Mutating a minibinder against an ImmA/IrrE family metallo-endopeptidase

The target is an ImmA/IrrE family metallo-endopeptidase, or one domain of it: MDYDLALRKVLNKGFSYGVGFILESLRADFVSRCIPSQRKIILNTNTDPNKIPFIAGHELGHYVNGDNGICYYTPSSTLQAEAQADNYSVNLMYEIAEEQEIYFSNPIEFANAFSIPSNRLEAVNKLAHKHKSIFYIE

The starting binder: SPEEIFERAVEATRRGELPKAPRLLVVDEENLPRMGLRVTKSERVGDERVALAEDPDGREWLVLALPLEDN

The two are predicted to dock like this:
Amino acid sequence: MDYDLALRKVLNKGFSYGVGFILESLRADFVSRCIPSQRKIILNTNTDPNKIPFIAGHELGHYVNGDNGICYYTPSSTLQAEAQADNYSVNLMYEIAEEQEIYFSNPIEFANAFSIPSNRLEAVNKLAHKHKSIFYIE
Amino acid sequence: SPEEIFERAVEATRRGELPKAPRLLVVDEENLPRMGLRVTKSERVGDERVALAEDPDGREWLVLALPLEDN
């Protein structure tokens, strides 16, 4: 997996929404975030590089979904917003794999290649039917 | 120095790698003028552009401007 190429594809998707990306090596506990009012996403690069494309897609998901920093009034609405942002990023990772013609034996291998969290495997499996072309036909 | 950071960024961009800098803005070239930065130096690398810029507070930025892809 070429993680720099995958990241560039996520950034380019953000450009279609007018988003700019700030890449900084910050404290390890600094959570990457979107600042929709400024059309910017801050990506903390002080992490495993193979996780960055999915994290970037997650933040772009917040931007696209309209999660404007105060959408987290309750624990359940926070969990739903996080899940929707993760689902956005999962679908984007599928599209990147299709565009790059990268093939996998099964959805678990796909998830591992993109460092998708294990609690999102249900979303990976549900979206697999929409993206059958990246799985071996055999 | 800014000049050393700029030259290393140009080299990284030639290799298809994202440059490393204390402050890196990655944006499409059409949106760069809207970012409130004054470009002081730039160099084209293939379809991409590497630039040094200043924000209104005088802080220095490295900028990578990428083409918007059809997709």

All structures and outcomes here are computed predictions, and none has been tested experimentally.

1. Problem: Is predicted binding lower or higher after the binder mutation Asp28Ser? Solution: Higher. Both side chains, on the binder's first strand, rest against target Phe15, but a small, neutral serine may suit that aromatic neighbour better than a carboxylate. Binder Val27 also gains a contact with target Gly20, while binder Asn31 meets target Gly18 and hydrogen-bonds to the Phe15 backbone. This variant becomes the running best.

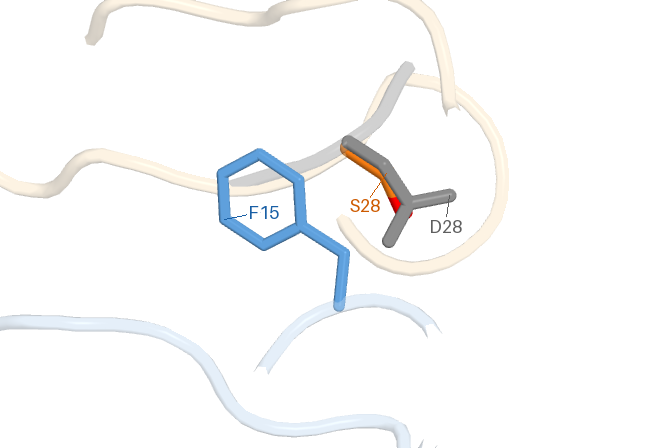
Asp28Ser beside target Phe15, with the old side chain gray, the new one orange and target residues blue. In every panel, a dashed line is a polar contact in that particular model; the discussion ignores those that don't recur across predictions.

2. Problem: Is the Arg23Glu variant predicted to outperform the running best? Solution: No, it underperforms badly. Arg23, on the first strand, only grazes target Leu23 and Glu24. Glutamate lies against target Ile22 and Glu24, bringing two negative charges together. Their repulsion may explain why binder Leu25, Val27 and Asn31 lose contacts farther along. Arg23 stays.

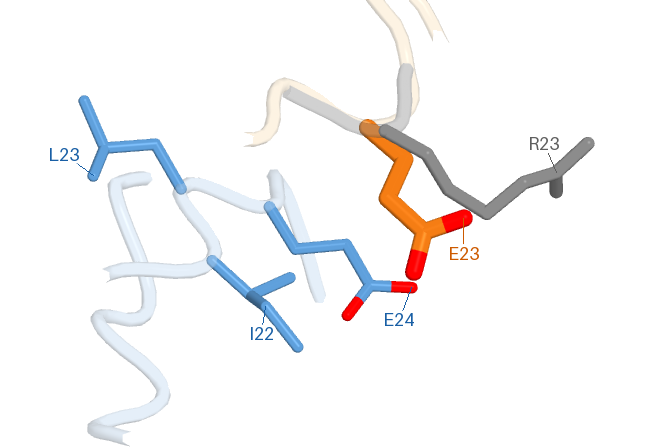
Arg23Glu with target Ile22, Leu23 and Glu24.

3. Problem: Would Met35Phe with Glu48Gln hurt how the binder sticks? Solution: No, the pair is predicted to help. In the second helix, phenylalanine covers target Gly20 and Lys40 as methionine did, perhaps more snugly with its flat ring. On the third strand, Gln48 gives up glutamate's salt bridge to target Arg8, so that bridge seems dispensable. Neither mutation can be credited alone, and both carry forward.

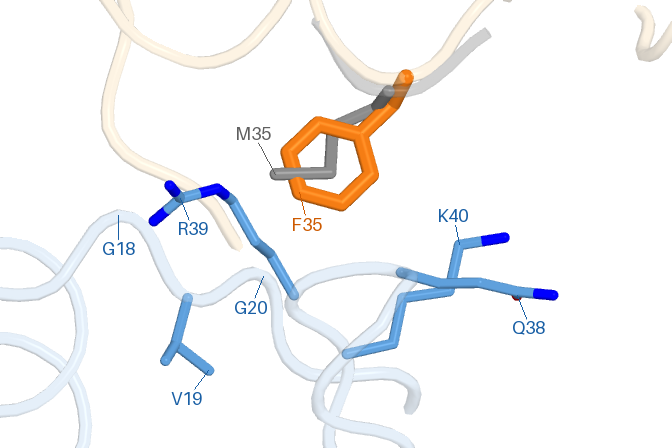
Met35Phe with target residues including Gly20, Arg39 and Lys40.

4. Problem: With Ile5Glu and Asn31Thr, is modelled binding tightened or loosened? Solution: Loosened, by the look of it. Position 5, in the first helix, has no steady target contact either way. In the second helix, Thr31 still meets target Gly18 but lacks asparagine's hydrogen bond to the target Phe15 backbone. That loss could matter, or the new charge at 5 could unsettle the binder itself. Both are dropped.

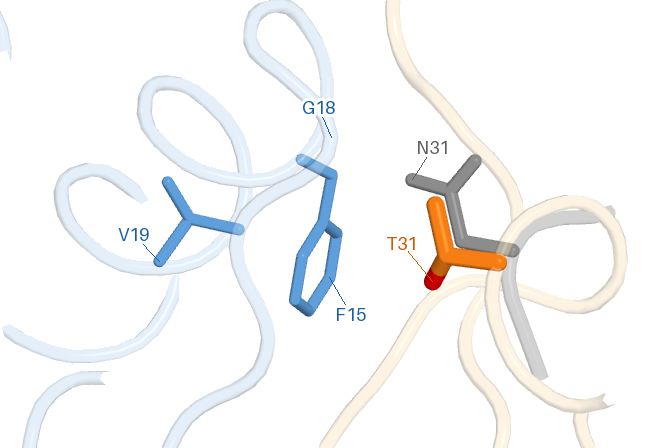
Asn31Thr with target Phe15, Gly18 and Val19.

5. Problem: Does Leu25Arg retain, exceed or fall short of the running best's predicted binding? Solution: It falls far short. Leu25 sits on the first strand against target Gly20, where the absence of a side chain leaves backbone for a nonpolar group to cover. A long, charged arginine probably suits this spot poorly, particularly near target Lys40. The variant cannot be placed reliably on the target, so its contacts are unknown. It is discarded.

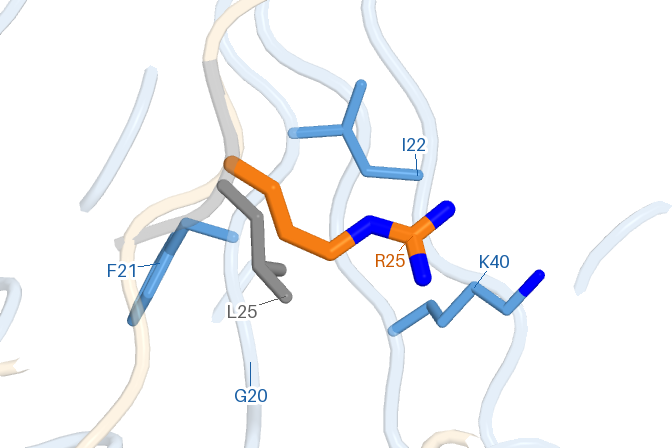
Leu25Arg with target Gly20, Phe21, Ile22 and Lys40.

6. Problem: Do Ile5Val and Leu25Phe compromise binding? Solution: They don't; they are predicted to strengthen it. Val5, like isoleucine, makes no lasting contact. Phe25 keeps leucine's contact with target Gly20 and extends to Phe21, Ile22 and Lys40, while binder Phe35 picks up target Arg39. The broader nonpolar contact is a plausible cause, though the mutations are not tested separately. Both join the running best.

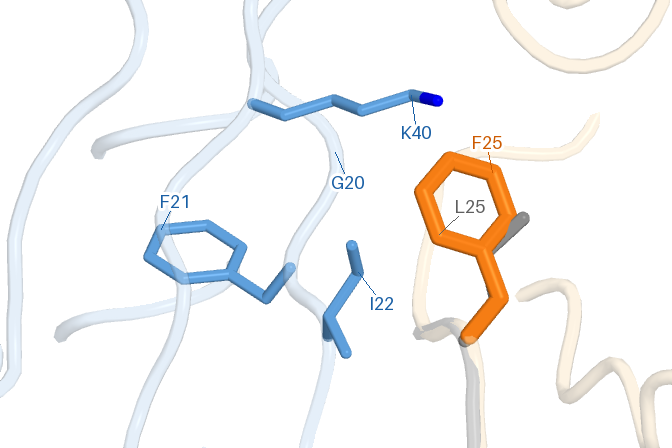
Leu25Phe with target Gly20, Phe21, Ile22 and Lys40.

7. Problem: Is predicted binding lower or higher after Arg34Gln? Solution: Neither; it is essentially the same. In the second helix, glutamine replaces a positive charge near target Arg39 with a hydrogen bond to it. That sounds favorable, and the contacts do not explain why nothing is gained. Arg34 stays.

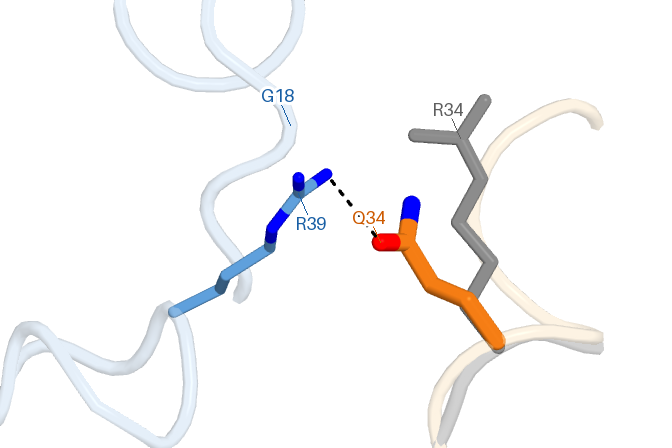
Arg34Gln with target Gly18 and Arg39.

8. Problem: Is the Leu24Asp variant expected to outperform the running best? Solution: No, it does far worse. Binder Leu24 pairs with target Leu23 through a backbone hydrogen bond and also leans against it. Aspartate is charged and generally a poor strand former, so it may disrupt this pairing, but no dependable bound structure emerges to confirm that. Leucine stays.

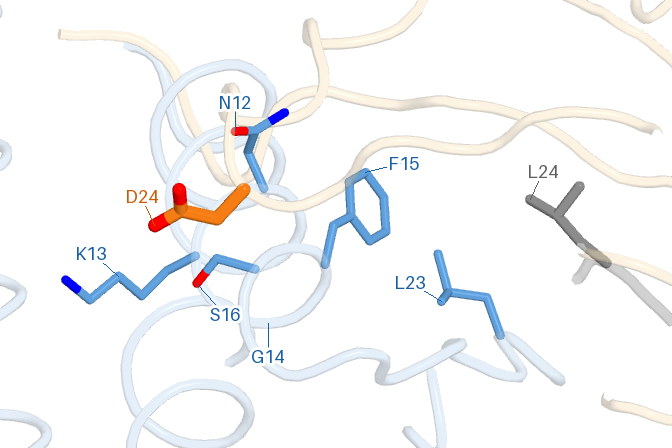
Leu24Asp laid onto the earlier design's pose, with target residues including Phe15 and Leu23.

9. Problem: Would Glu17Ile with Phe35Ala hurt how the binder sticks? Solution: Yes, the pair is predicted to hurt. Loop residue Glu17 has a backbone hydrogen bond with target Arg8, which isoleucine merely brushes. Ala35 makes a backbone hydrogen bond with target Lys40 but loses the ring's packing against Arg39 and Lys40. Either loss could be responsible, and neither mutation is kept.

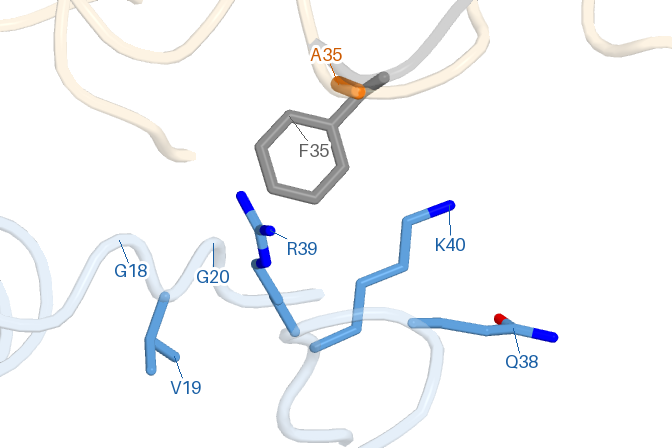
Phe35Ala with target residues including Gly20, Arg39 and Lys40.

10. Problem: With Val26Gln, is modelled binding tightened or loosened? Solution: Loosened, and by a lot. Val26, on the first strand, nestles against target Leu11 and Leu23 and hydrogen-bonds backbone to backbone with target Phe21. Glutamine keeps that bond and the Leu11 contact but loses Leu23. A polar amide probably fits this greasy patch much less well than compact, strand-favoring valine, which stays.

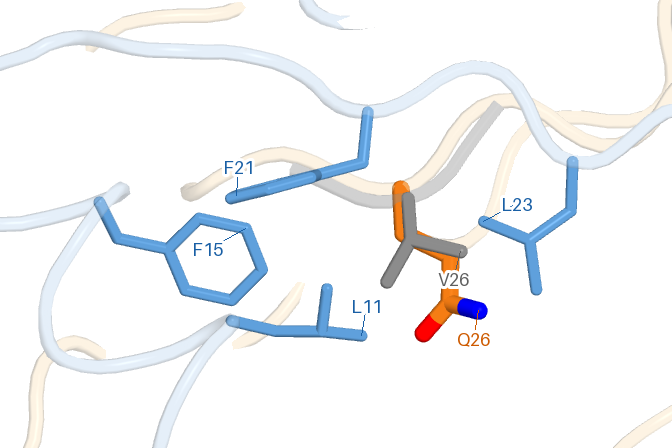
Val26Gln with target Leu11, Phe15, Phe21 and Leu23.

11. Problem: Does Gly16Glu retain, exceed or fall short of the running best's predicted binding? Solution: It retains it. This loop position hardly reaches target Arg8 with either residue, and no salt bridge forms. An opposite charge apparently adds little from so far out. Gly16 stays.

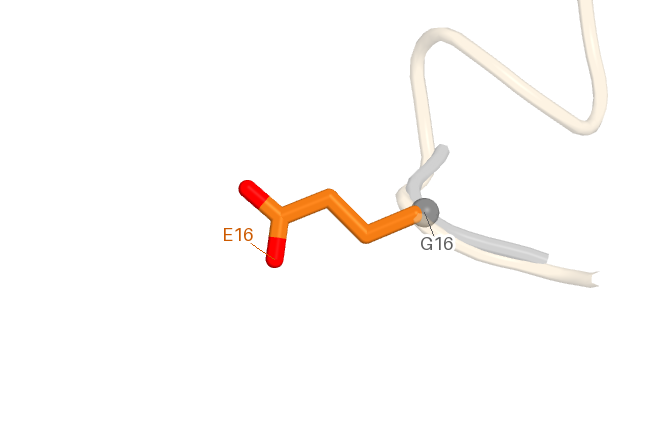
Gly16Glu, with no target residue close enough to be drawn.

12. Problem: Do Leu18Ile and Glu69Asn compromise binding? Solution: No, predicted binding is intact. Both positions lie in loops. Ile18 keeps leucine's contact with target Leu7 and adds Arg8. Asn69 loses the salt bridge to target Lys9 but keeps the packing and backbone hydrogen bond with target Asn12. The effects may be small or may cancel. The running best is unchanged.

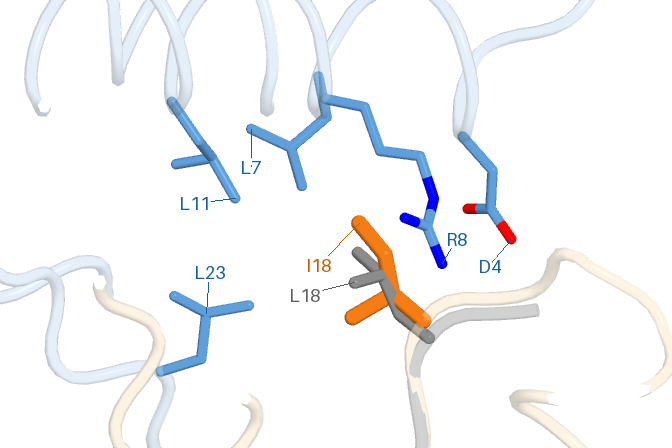
Leu18Ile with target residues including Leu7, Arg8 and Leu11.

13. Problem: Is predicted binding lower or higher after Asn31Ile? Solution: Neither, to any real degree. Isoleucine gives up the hydrogen bond to the target Phe15 backbone and lies against target Phe15, Gly18 and Val19, while binder Val27 loses target Gly20. The added nonpolar contact may make up for the bond in a way that the smaller threonine could not. Asn31 stays.

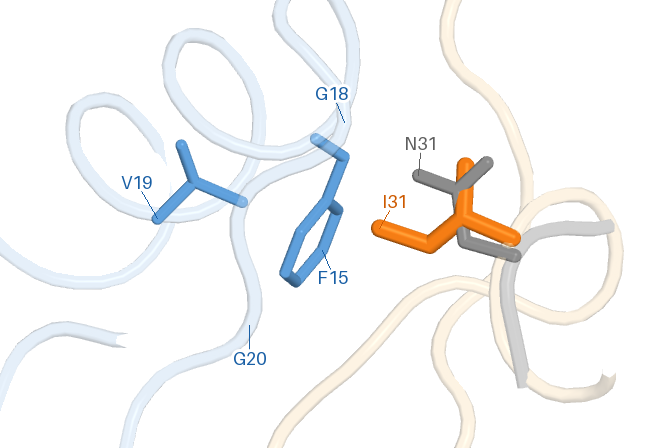
Asn31Ile with target Phe15, Gly18, Val19 and Gly20.

14. Problem: Is the variant with Val27Ile and Gln48Arg predicted to outperform the running best? Solution: No, it underperforms. On the first strand, valine sits against target Gly20, whereas the larger isoleucine only skims Gly20 and Phe15. Arg48 puts a positive charge near target Arg8. Binder Arg23 gains a contact with target Glu24, but binder Leu24 stops packing against target Leu23. Repulsion, a poorer strand fit or both could be at work, and both mutations are dropped.

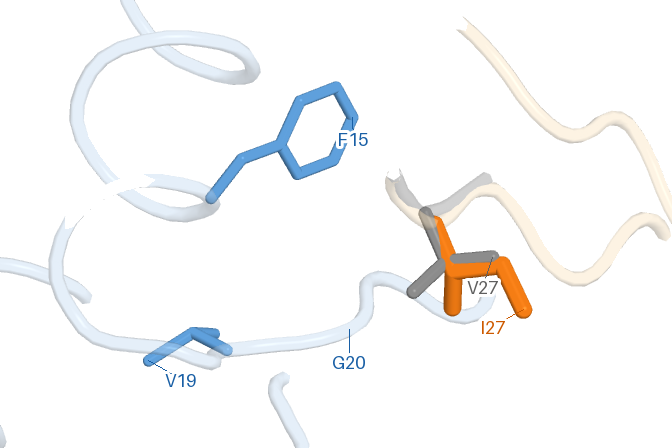
Val27Ile with target Phe15, Val19 and Gly20.

15. Problem: Would Leu18Tyr with Arg23Ala hurt how the binder sticks? Solution: Yes, a loss is predicted. Tyr18 leaves target Leu7 for Asp4, Arg8 and Leu11, and hydrogen-bonds to the Arg8 backbone. Ala23 touches target Glu24 but offers it no positive charge. The extra contacts do not explain the decline; tyrosine may be too bulky, or arginine's charge may be missed. Neither is kept.

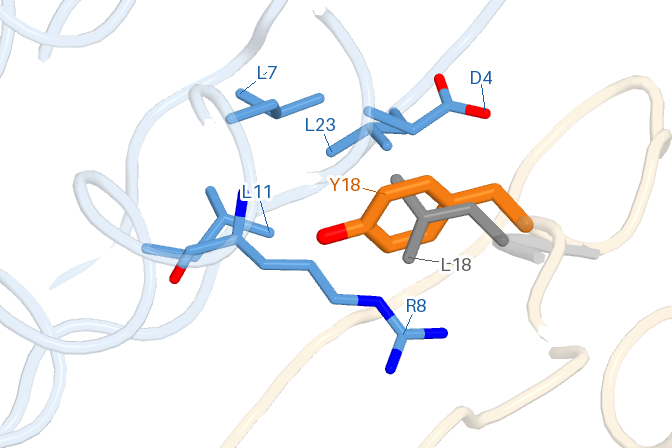
Leu18Tyr with target residues including Asp4, Leu7, Arg8 and Leu11.

16. Problem: With Leu18Pro and Leu24Gln, is modelled binding tightened or loosened? Solution: Seemingly neither. Pro18 loses target Leu7 and just reaches Asp4. Gln24 stops packing against target Leu23 but preserves their backbone hydrogen bond. New contacts may compensate: binder Pro22 pairs with the backbone of target Ser25, binder Arg23 meets target Glu24, and binder Leu66 meets target Arg8. This suggests that aspartate's trouble at 24 goes beyond losing a nonpolar side chain. The running best stands.

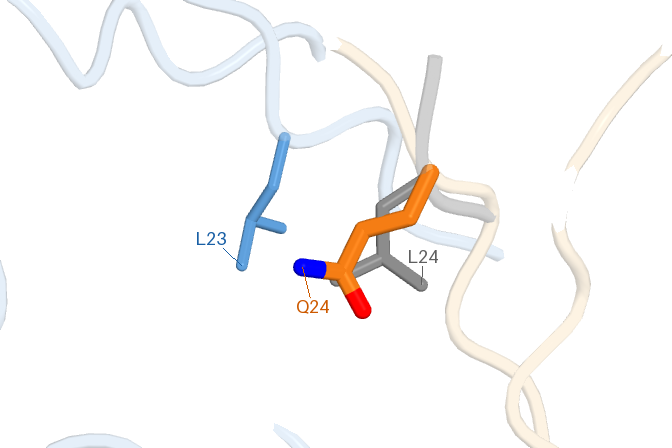
Leu24Gln with target Leu23.

The overall best is variant 6, carrying Ile5Val, Leu25Phe, Asp28Ser, Met35Phe and Glu48Gln. It is predicted to bind far better than the start, with a confidently modelled interface.

Its sequence: SPEEVFERAVEATRRGELPKAPRLFVVSEENLPRFGLRVTKSERVGDQRVALAEDPDGREWLVLALPLEDN

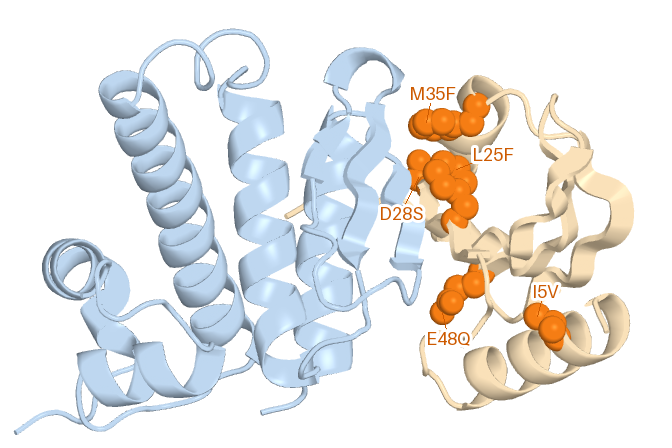
The final complex, with the target pale blue, the binder pale orange and the side chains that differ from the start as orange spheres.

For this target, the predictions favor a binder strand whose positions 24 and 26 pair with the backbone of target Leu23 and Phe21. Position 24 suits leucine and tolerates glutamine, at least alongside Pro18. Position 26 wants a compact nonpolar side chain such as valine against target Leu11 and Leu23, and 28 prefers small, neutral serine beside target Phe15. Phenylalanines at 25 and 35, each introduced with a second mutation, cover the surface from target Gly20 to Lys40. Position 31 accepts either hydrogen-bonding asparagine or nonpolar isoleucine. Binder Trp61 on target Ile22, and Leu66 and Leu68 on target Phe15, add nonpolar contact, though none is varied here.

The predictions most strongly disfavor charged or polar substitutions in the strand: glutamate at 23, aspartate at 24, arginine at 25 and glutamine at 26. Paired mutations also caution against alanine at 35 and a positive charge at 48. Salt bridges to target Arg8 and Lys9 appear less important than keeping the strand paired and its nonpolar neighbours well packed.